# Side-chain changes in a minibinder against an immunity protein 35 domain

A proline, at the head of a loop of small and aliphatic residues, is the landmark of this site on an Immunity protein 35 domain-containing protein from Actinomycetes. The sequence used may be just one domain of that protein.

Target sequence: MISKAEAEQVARAYIAEELSTVGEGLVVHDAATVERPYGWFFTITTARFVETGDPGAVLAGLGPVLVRRADGGLVEFDSMYTGEAAAEAYEAGL

Starting minibinder, 93 residues: SKALRNFLTNIKNILRDVPLGSVESVATNAIGVLKHLRKKLSGDPSVVAILDEAIALTKDLVKKLKKTDDPAVKQAAREEFLEKFAGAIAKVS

Predicted complex (target, then binder):
């Protein structure tokens, strides 16, 4: 079992390790986090977009990531999902 | 695959819909995401070929936008990109 703080660290490690080609200034968008009993759906975007809403800072082509509470396992979703839609799809078994 | 089609469609739709003055910046970010996808999916040559095409088209868009301040020329470049990018998406099986 992991804490939310530990799950955020998993998401930040994913950003650093797997999204290096995307560029700098990627963050977990805290206000967009969807929490469930079994884990957290994190949304990744640019710090500039979170801070300013500038359309030029929009990050296209990334979906949310689920970090599971039980084991810290990370599951990627495609970019057509919001965190809420990803949670619904995960719960449906799809 | 469906996931690849969804990734590419999201990129295309966002570049279609953002204000014209934002297209260059959003396209630059999208190149980074496309390269991430290419690295992640590098085991499938047909997927790699589609992603290389998508990257080349997006780089060409950025290059064209950097060469002009004329909104009509910028919009024409975006429209050409969208048509060609849709062609790349159509190759996803």
């Amino acid at each position: 079992m992991i804490s939310k703080a530990e799950a955020e660290q998993v998401a930040r490690a994913y950003i650093a390790e797997e999204l290096s080609t995307v560029g700098e200034g990627l963050v977990v968008h805290d206000a967009a986090t969807v929490e469930r009993p079994y884990g957290w759906f994190f949304t990744i975007t640019t710090a500039r977009f979170v801070e300013t809403g500038d359309p030029g800072a929009v990050l296209a082509g990334l979906g949310p990531v689920l970090v599971r509470r039980a084991d810290g396992g990370l599951v990627e979703f495609d970019s057509m999902y919001t965190g809420e839609a990803a949670a619904e799809a995960y719960e449906a078994g799809l | 695959s469906k996931a690849l089609r969804n990734f590419l469609t999201n990129i295309k739709n966002i570049l279609r819909d953002v204000p014209l003055g934002s297209v260059e910046s959003v396209a630059t970010n999208a190149i980074g995401v496309l390269k991430h996808l290419r690295k992640k999916l590098s085991g499938d040559p047909s997927v790699v070929a589609i992603l290389d095409e998508a990257i080349a088209l997006t780089k060409d868009l950025v290059k064209k936008l950097k060469k002009t301040d004329d909104p009509a020329v910028k919009q024409a470049a975006r429209e050409e990109f969208l048509e060609k990018f849709a062609g790349a998406i159509a190759k996803v099986s």

The binder laid two helices over the target's P55–L62 loop. Helix 1 also reached target D78, S79 and M80, while helix 2 ran on toward target E18–V22 and E76. All structures and shifts in binding described here were computed, and none was checked by experiment. Each variant was made from the parent, meaning the best design up to that point.

## 1. S22A+S25G

Both serines sat in helix 2 and hydrogen-bonded to the backbone of target G56. S22 also touched target P55, and S25 bonded to target R48. The double substitution was predicted to enhance affinity greatly, and it became the parent.

A22 still rested on P55, while G25 only grazed G56. The serine bonds and a few contacts elsewhere were gone, but binder V26 gained a main-chain hydrogen bond with G56, and binder N29 bonded to the backbone of target A57. Smaller residues probably let the helix settle closer to the loop, though neither mutation can be credited alone.

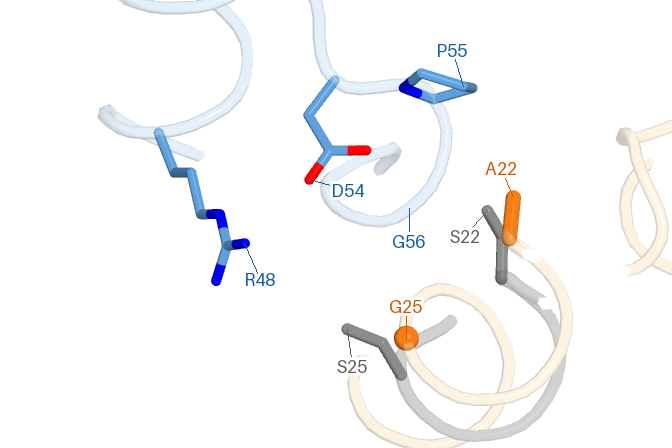
S22A+S25G near target R48, D54, P55 and G56, with old side chains gray, new ones orange and target residues blue. Throughout, dashed lines are the polar contacts of just the one model drawn; the text goes by what most predictions agree on, which may be fewer bonds.

## 2. I14V

I14, in helix 1, leaned on target A60. I14V likely made a tighter binder, according to the prediction, and was carried forward.

Valine touched the same alanine, so the contacts do not explain the gain.

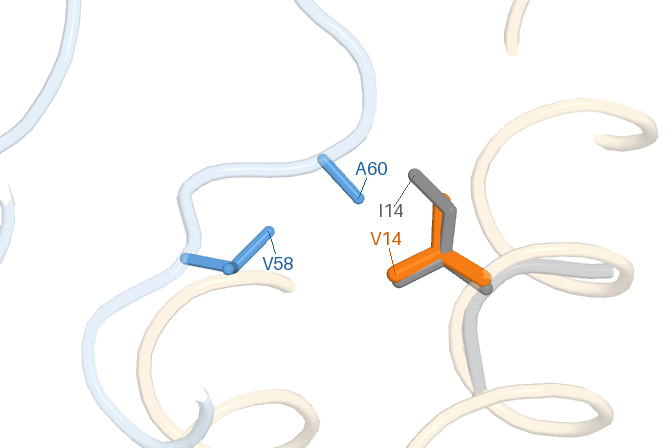
I14V beside target V58 and A60.

## 3. F7N

F7, in helix 1, lay against target G61, D78 and S79. Incorporating F7N was expected to boost affinity, and the mutation joined the parent.

Asparagine stayed against D78 and hydrogen-bonded to the side chain and backbone of S79, although binder N6 lost its backbone bond to that serine. A short polar group seems to suit this polar patch better than an aromatic ring.

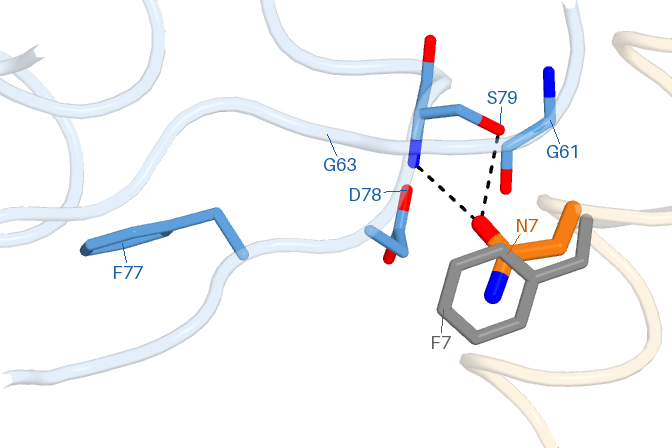
F7N among target G61, G63, F77, D78 and S79.

## 4. N6R

N6, in helix 1, hydrogen-bonded to target D78 and touched M80. For N6R, the model expected binding to hold, and the parent was kept.

Arginine formed a salt bridge with D78 and remained against M80, with some contacts gained and lost elsewhere. The new ion pair may have been worth little more than the hydrogen bond it replaced.

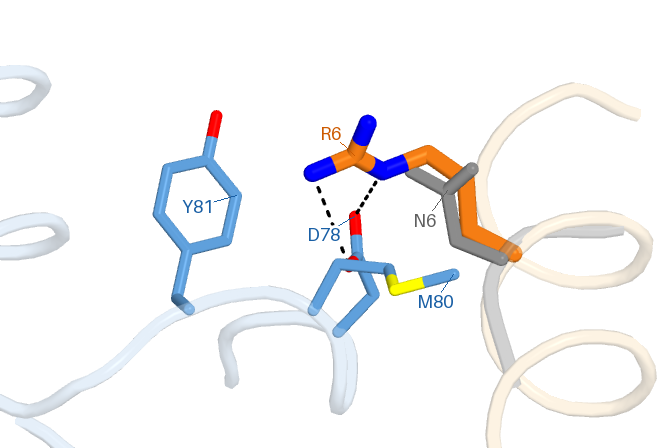
N6R near target D78, M80 and Y81.

## 5. K39R

K39, in helix 2, only brushed target T21. Predicted affinity after K39R stood level with that of the parent, so the lysine stayed.

Arginine made fuller contact with T21, but a long, flexible side chain resting on a threonine presumably added little.

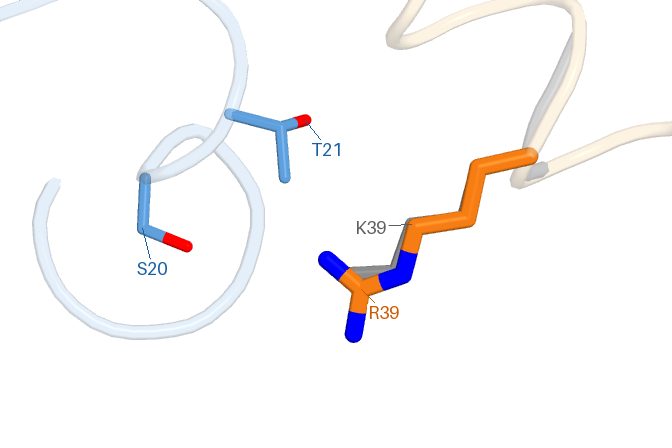
K39R beside target S20 and T21.

## 6. N7D

Binder N7 touched target D78 and hydrogen-bonded to S79. The N7D substitution was computed to be neutral for affinity and was not adopted.

Aspartate, nearly the same shape, preserved the bonds to S79 while placing a negative charge near D78. Fit and hydrogen bonding appeared to matter more here than that repulsion.

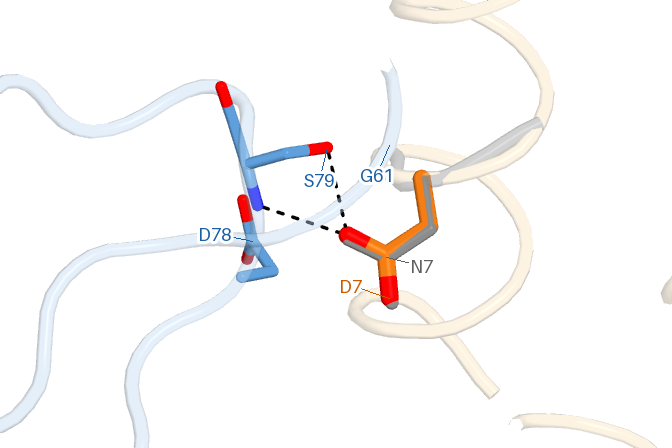
N7D with target G61, D78 and S79.

## 7. V33T

V33, in helix 2, nestled against target L59, G61 and L62. In the model, V33T made the binder neither tighter nor looser, and the parent was unchanged.

Threonine kept G61, lost the leucines and hydrogen-bonded to the backbone of target A60. The polar gain may have roughly repaid the hydrophobic loss.

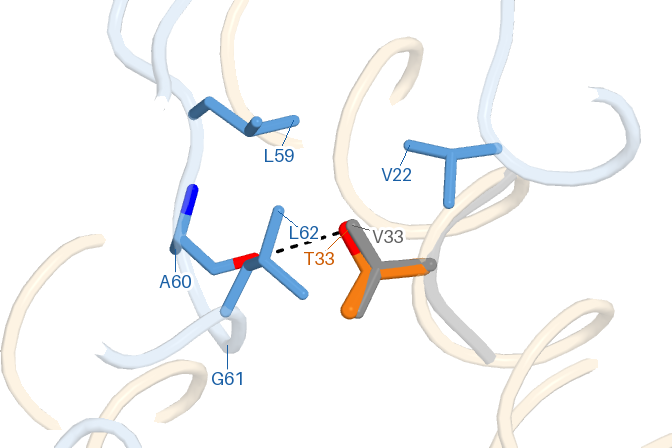
V33T among target V22, L59, A60, G61 and L62.

## 8. N6R+V26E

Binder N6 contacted target D78 and M80, while V26, in helix 2, sat on target G56 and shared a main-chain hydrogen bond with it. Incorporating N6R+V26E was predicted to reduce affinity, and the pair was dropped.

R6 again paired with D78, and E26 bonded to the backbone of target A57 and V58. Binder N29 lost its bonds to those same residues, and binder A22 left target P55. Since N6R alone was neutral, the glutamate was the likelier cause, perhaps by displacing N29 from the loop.

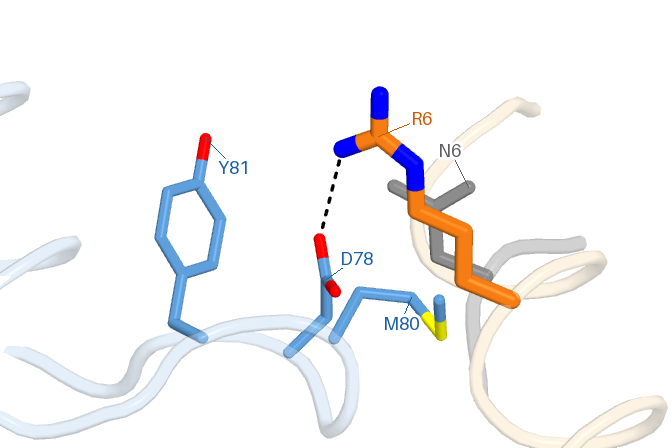
The N6R mutation of this pair, near target D78, M80 and Y81.

## 9. A22I

A22, early in helix 2, rested on target P55. For A22I, the model expected binding to fall, so alanine was retained.

Isoleucine touched target G56 as well as P55. More contact need not mean a better fit: the branched side chain probably crowded a place where the helix ran close to the loop.

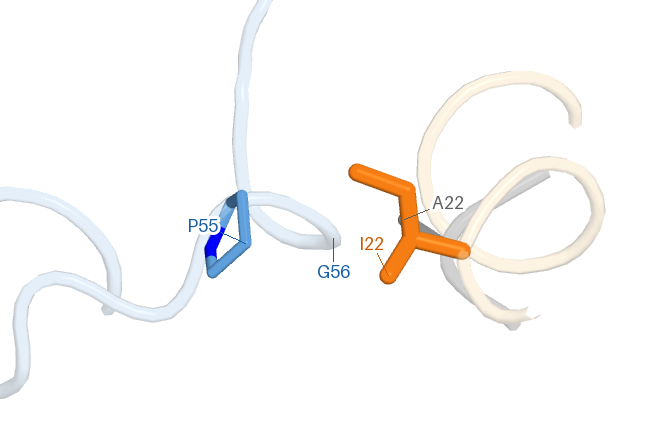
A22I against target P55 and G56.

## 10. H36V

H36, in helix 2, hydrogen-bonded to the backbone of target E18 and touched L19 and V22. Computed affinity after H36V was on a par with that of the parent, which stayed in place.

Valine kept only L19. Binder N29 traded its loop bonds for one to target E24, and binder N7 picked up target G61. Either these shifts compensated, or the histidine had contributed little.

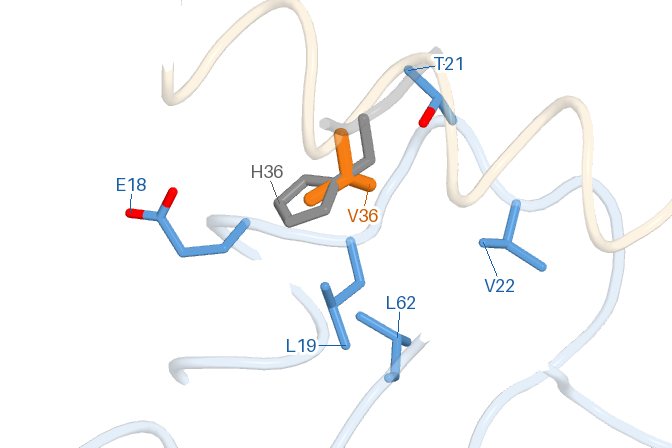
H36V near target E18, L19, T21, V22 and L62.

## 11. N10H

N10, in helix 1, bridged target S79 and the backbone of G61 through hydrogen bonds. The N10H substitution was predicted to be neutral and was not carried forward.

Histidine reproduced that bridge and also touched target A60. Its ring nitrogens could apparently do the work of the amide.

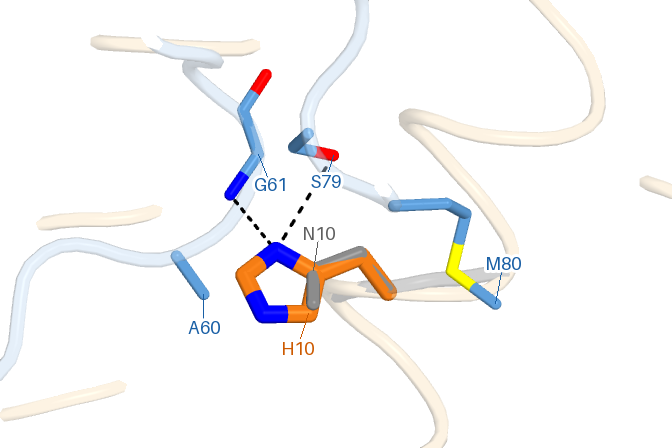
N10H with target A60, G61, S79 and M80.

## 12. K39A+K40N

Of these helix 2 lysines, K39 skimmed target T21 and K40 formed a salt bridge with target E76. K39A+K40N likely left modelled binding neither tighter nor looser, and the parent remained.

Neither new residue kept a lasting contact with the target. Salt bridges exposed to water are often worth little, which may be why this one could be spared.

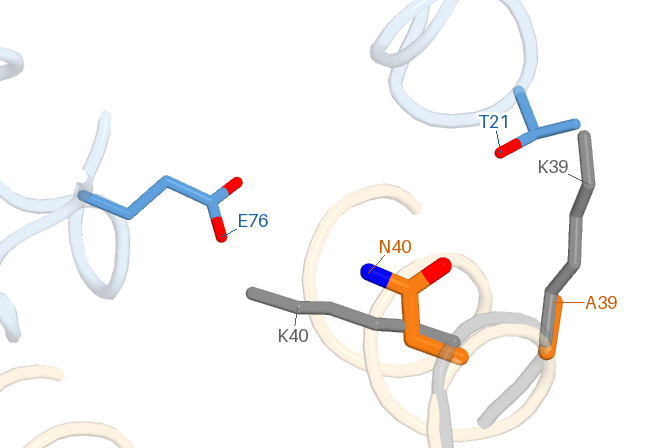
K39A+K40N near target T21 and E76.

## 13. A22M+N29M

In helix 2, A22 touched target P55, and N29 hydrogen-bonded to the backbone of target A57 and V58. Incorporating both methionines was expected to reduce affinity sharply, and the variant was set aside.

M22 lay across target P55 and G56, while M29 met target T46 and made none of the amide's bonds. Binder V26 also lost its main-chain bond to G56. Bulk at 22 and lost polarity at 29 could each have loosened the hold on the loop, and their shares cannot be separated.

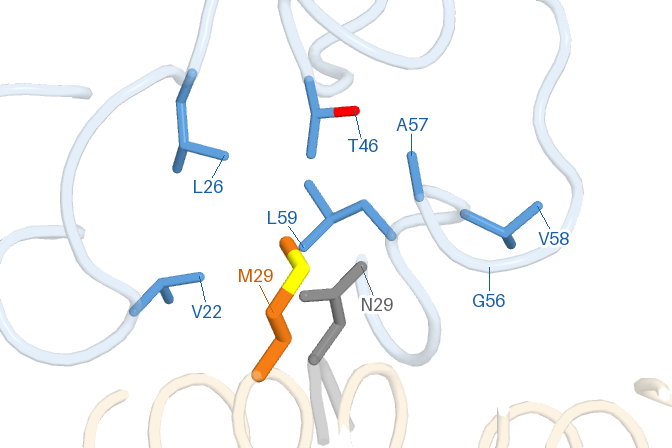
The N29M mutation of this pair, with target T46 and the G56–L59 stretch.

## 14. V26L+H36V

Binder V26 lay on target G56, bonded backbone to backbone, and binder H36 contacted target E18, L19 and V22. For V26L+H36V, the model expected binding to fall steeply, and the parent was kept.

The variant could not be placed reliably on the target, so its contacts are unknown. H36V alone had been neutral, which casts suspicion on the longer leucine, or on the combination.

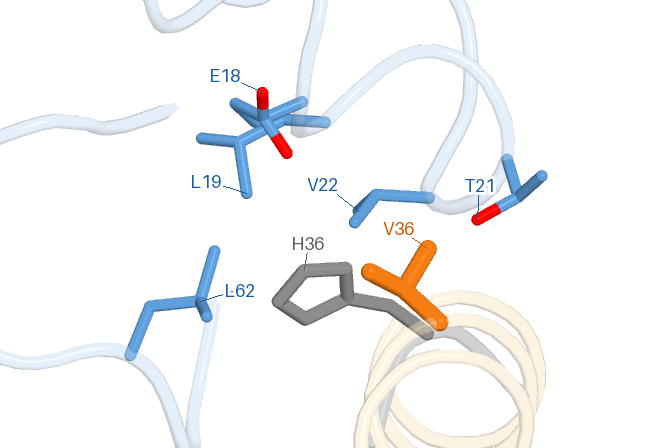
H36V near target E18, L19, T21, V22 and L62, with the variant laid onto the parent's pose.

## 15. V26L+K40T

Here the mutated helix 2 residues were V26, seated on target G56, and K40, paired with target E76. Predicted affinity after V26L+K40T stood far below that of the parent, and neither mutation was kept.

Again no trustworthy binding geometry emerged. The K40 salt bridge had been dispensable earlier, and V26L was common to this variant and the previous one. Leucine was plausibly too large to sit against G56, though it was never tried alone.

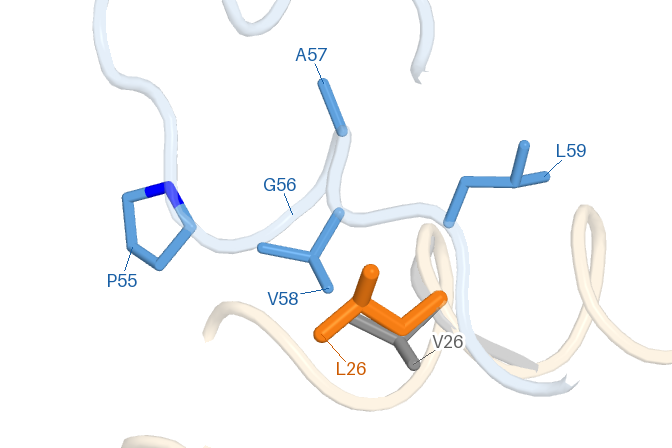
V26L beside target P55–L59, with the variant laid onto the parent's pose.

## 16. N7K

N7, in helix 1, touched target D78 and bonded to the side chain and backbone of S79. The N7K substitution was predicted to reduce affinity greatly and was not adopted.

Lysine still touched D78, but it made no salt bridge and lost the bonds to S79. It was probably too long for this spot, however attractive a positive charge beside an aspartate might look.

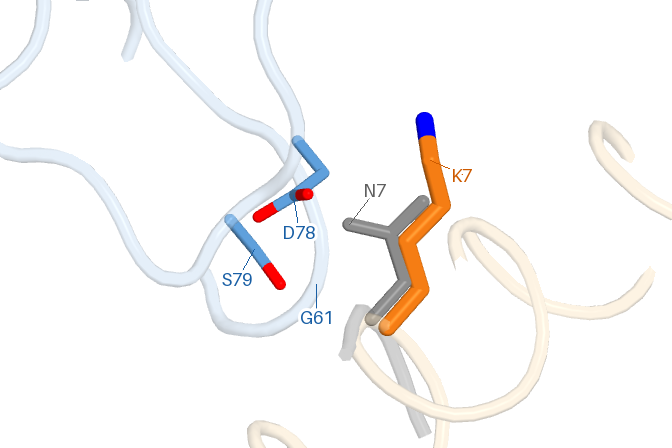
N7K with target G61, D78 and S79.

## What this target wants from a binder

The best design was variant 3, which carried S22A+S25G, I14V and F7N. It was predicted to bind far better than the start, and its interface was modelled with confidence.

Final sequence: SKALRNNLTNIKNVLRDVPLGAVEGVATNAIGVLKHLRKKLSGDPSVVAILDEAIALTKDLVKKLKKTDDPAVKQAAREEFLEKFAGAIAKVS

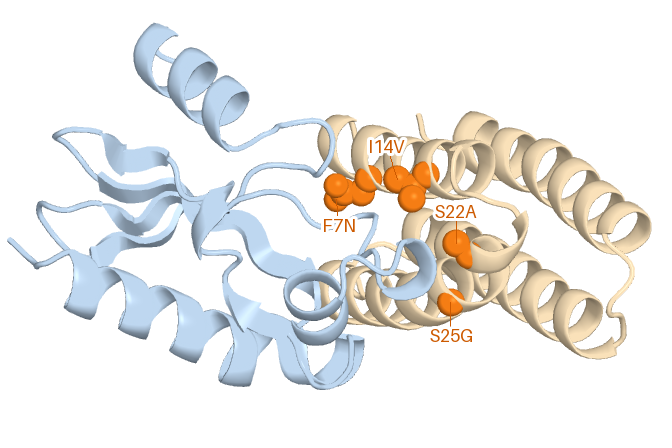
The whole final complex, with the target pale blue, the binder pale orange and the side chains that differ from the start as orange spheres.

The predictions favored a close approach of helix 2 to the backbone of the target's P55–V58 stretch. That meant small residues at binder positions 22 and 25, valine at 26 against target G56, and asparagine at 29 bonding to the loop's main chain. Variants with larger residues at 22, leucine or glutamate at 26, or methionine at 29 all fared worse, although only A22I was tested singly.

On helix 1, they favored a short hydrogen-bonding residue at 7, asparagine or aspartate, facing target S79, and disfavored phenylalanine and especially lysine. Valine was preferred to isoleucine at 14, where it joined binder I11 against target A60. Asparagine or histidine at 10 served to link target G61 and S79.

Binder positions 6, 33, 36, 39 and 40 each tolerated a change without a predicted gain, and adding or removing a salt bridge at 6 or 40 made little difference. Overall, the predictions favored compact side chains and well-placed hydrogen bonds over added bulk or charge.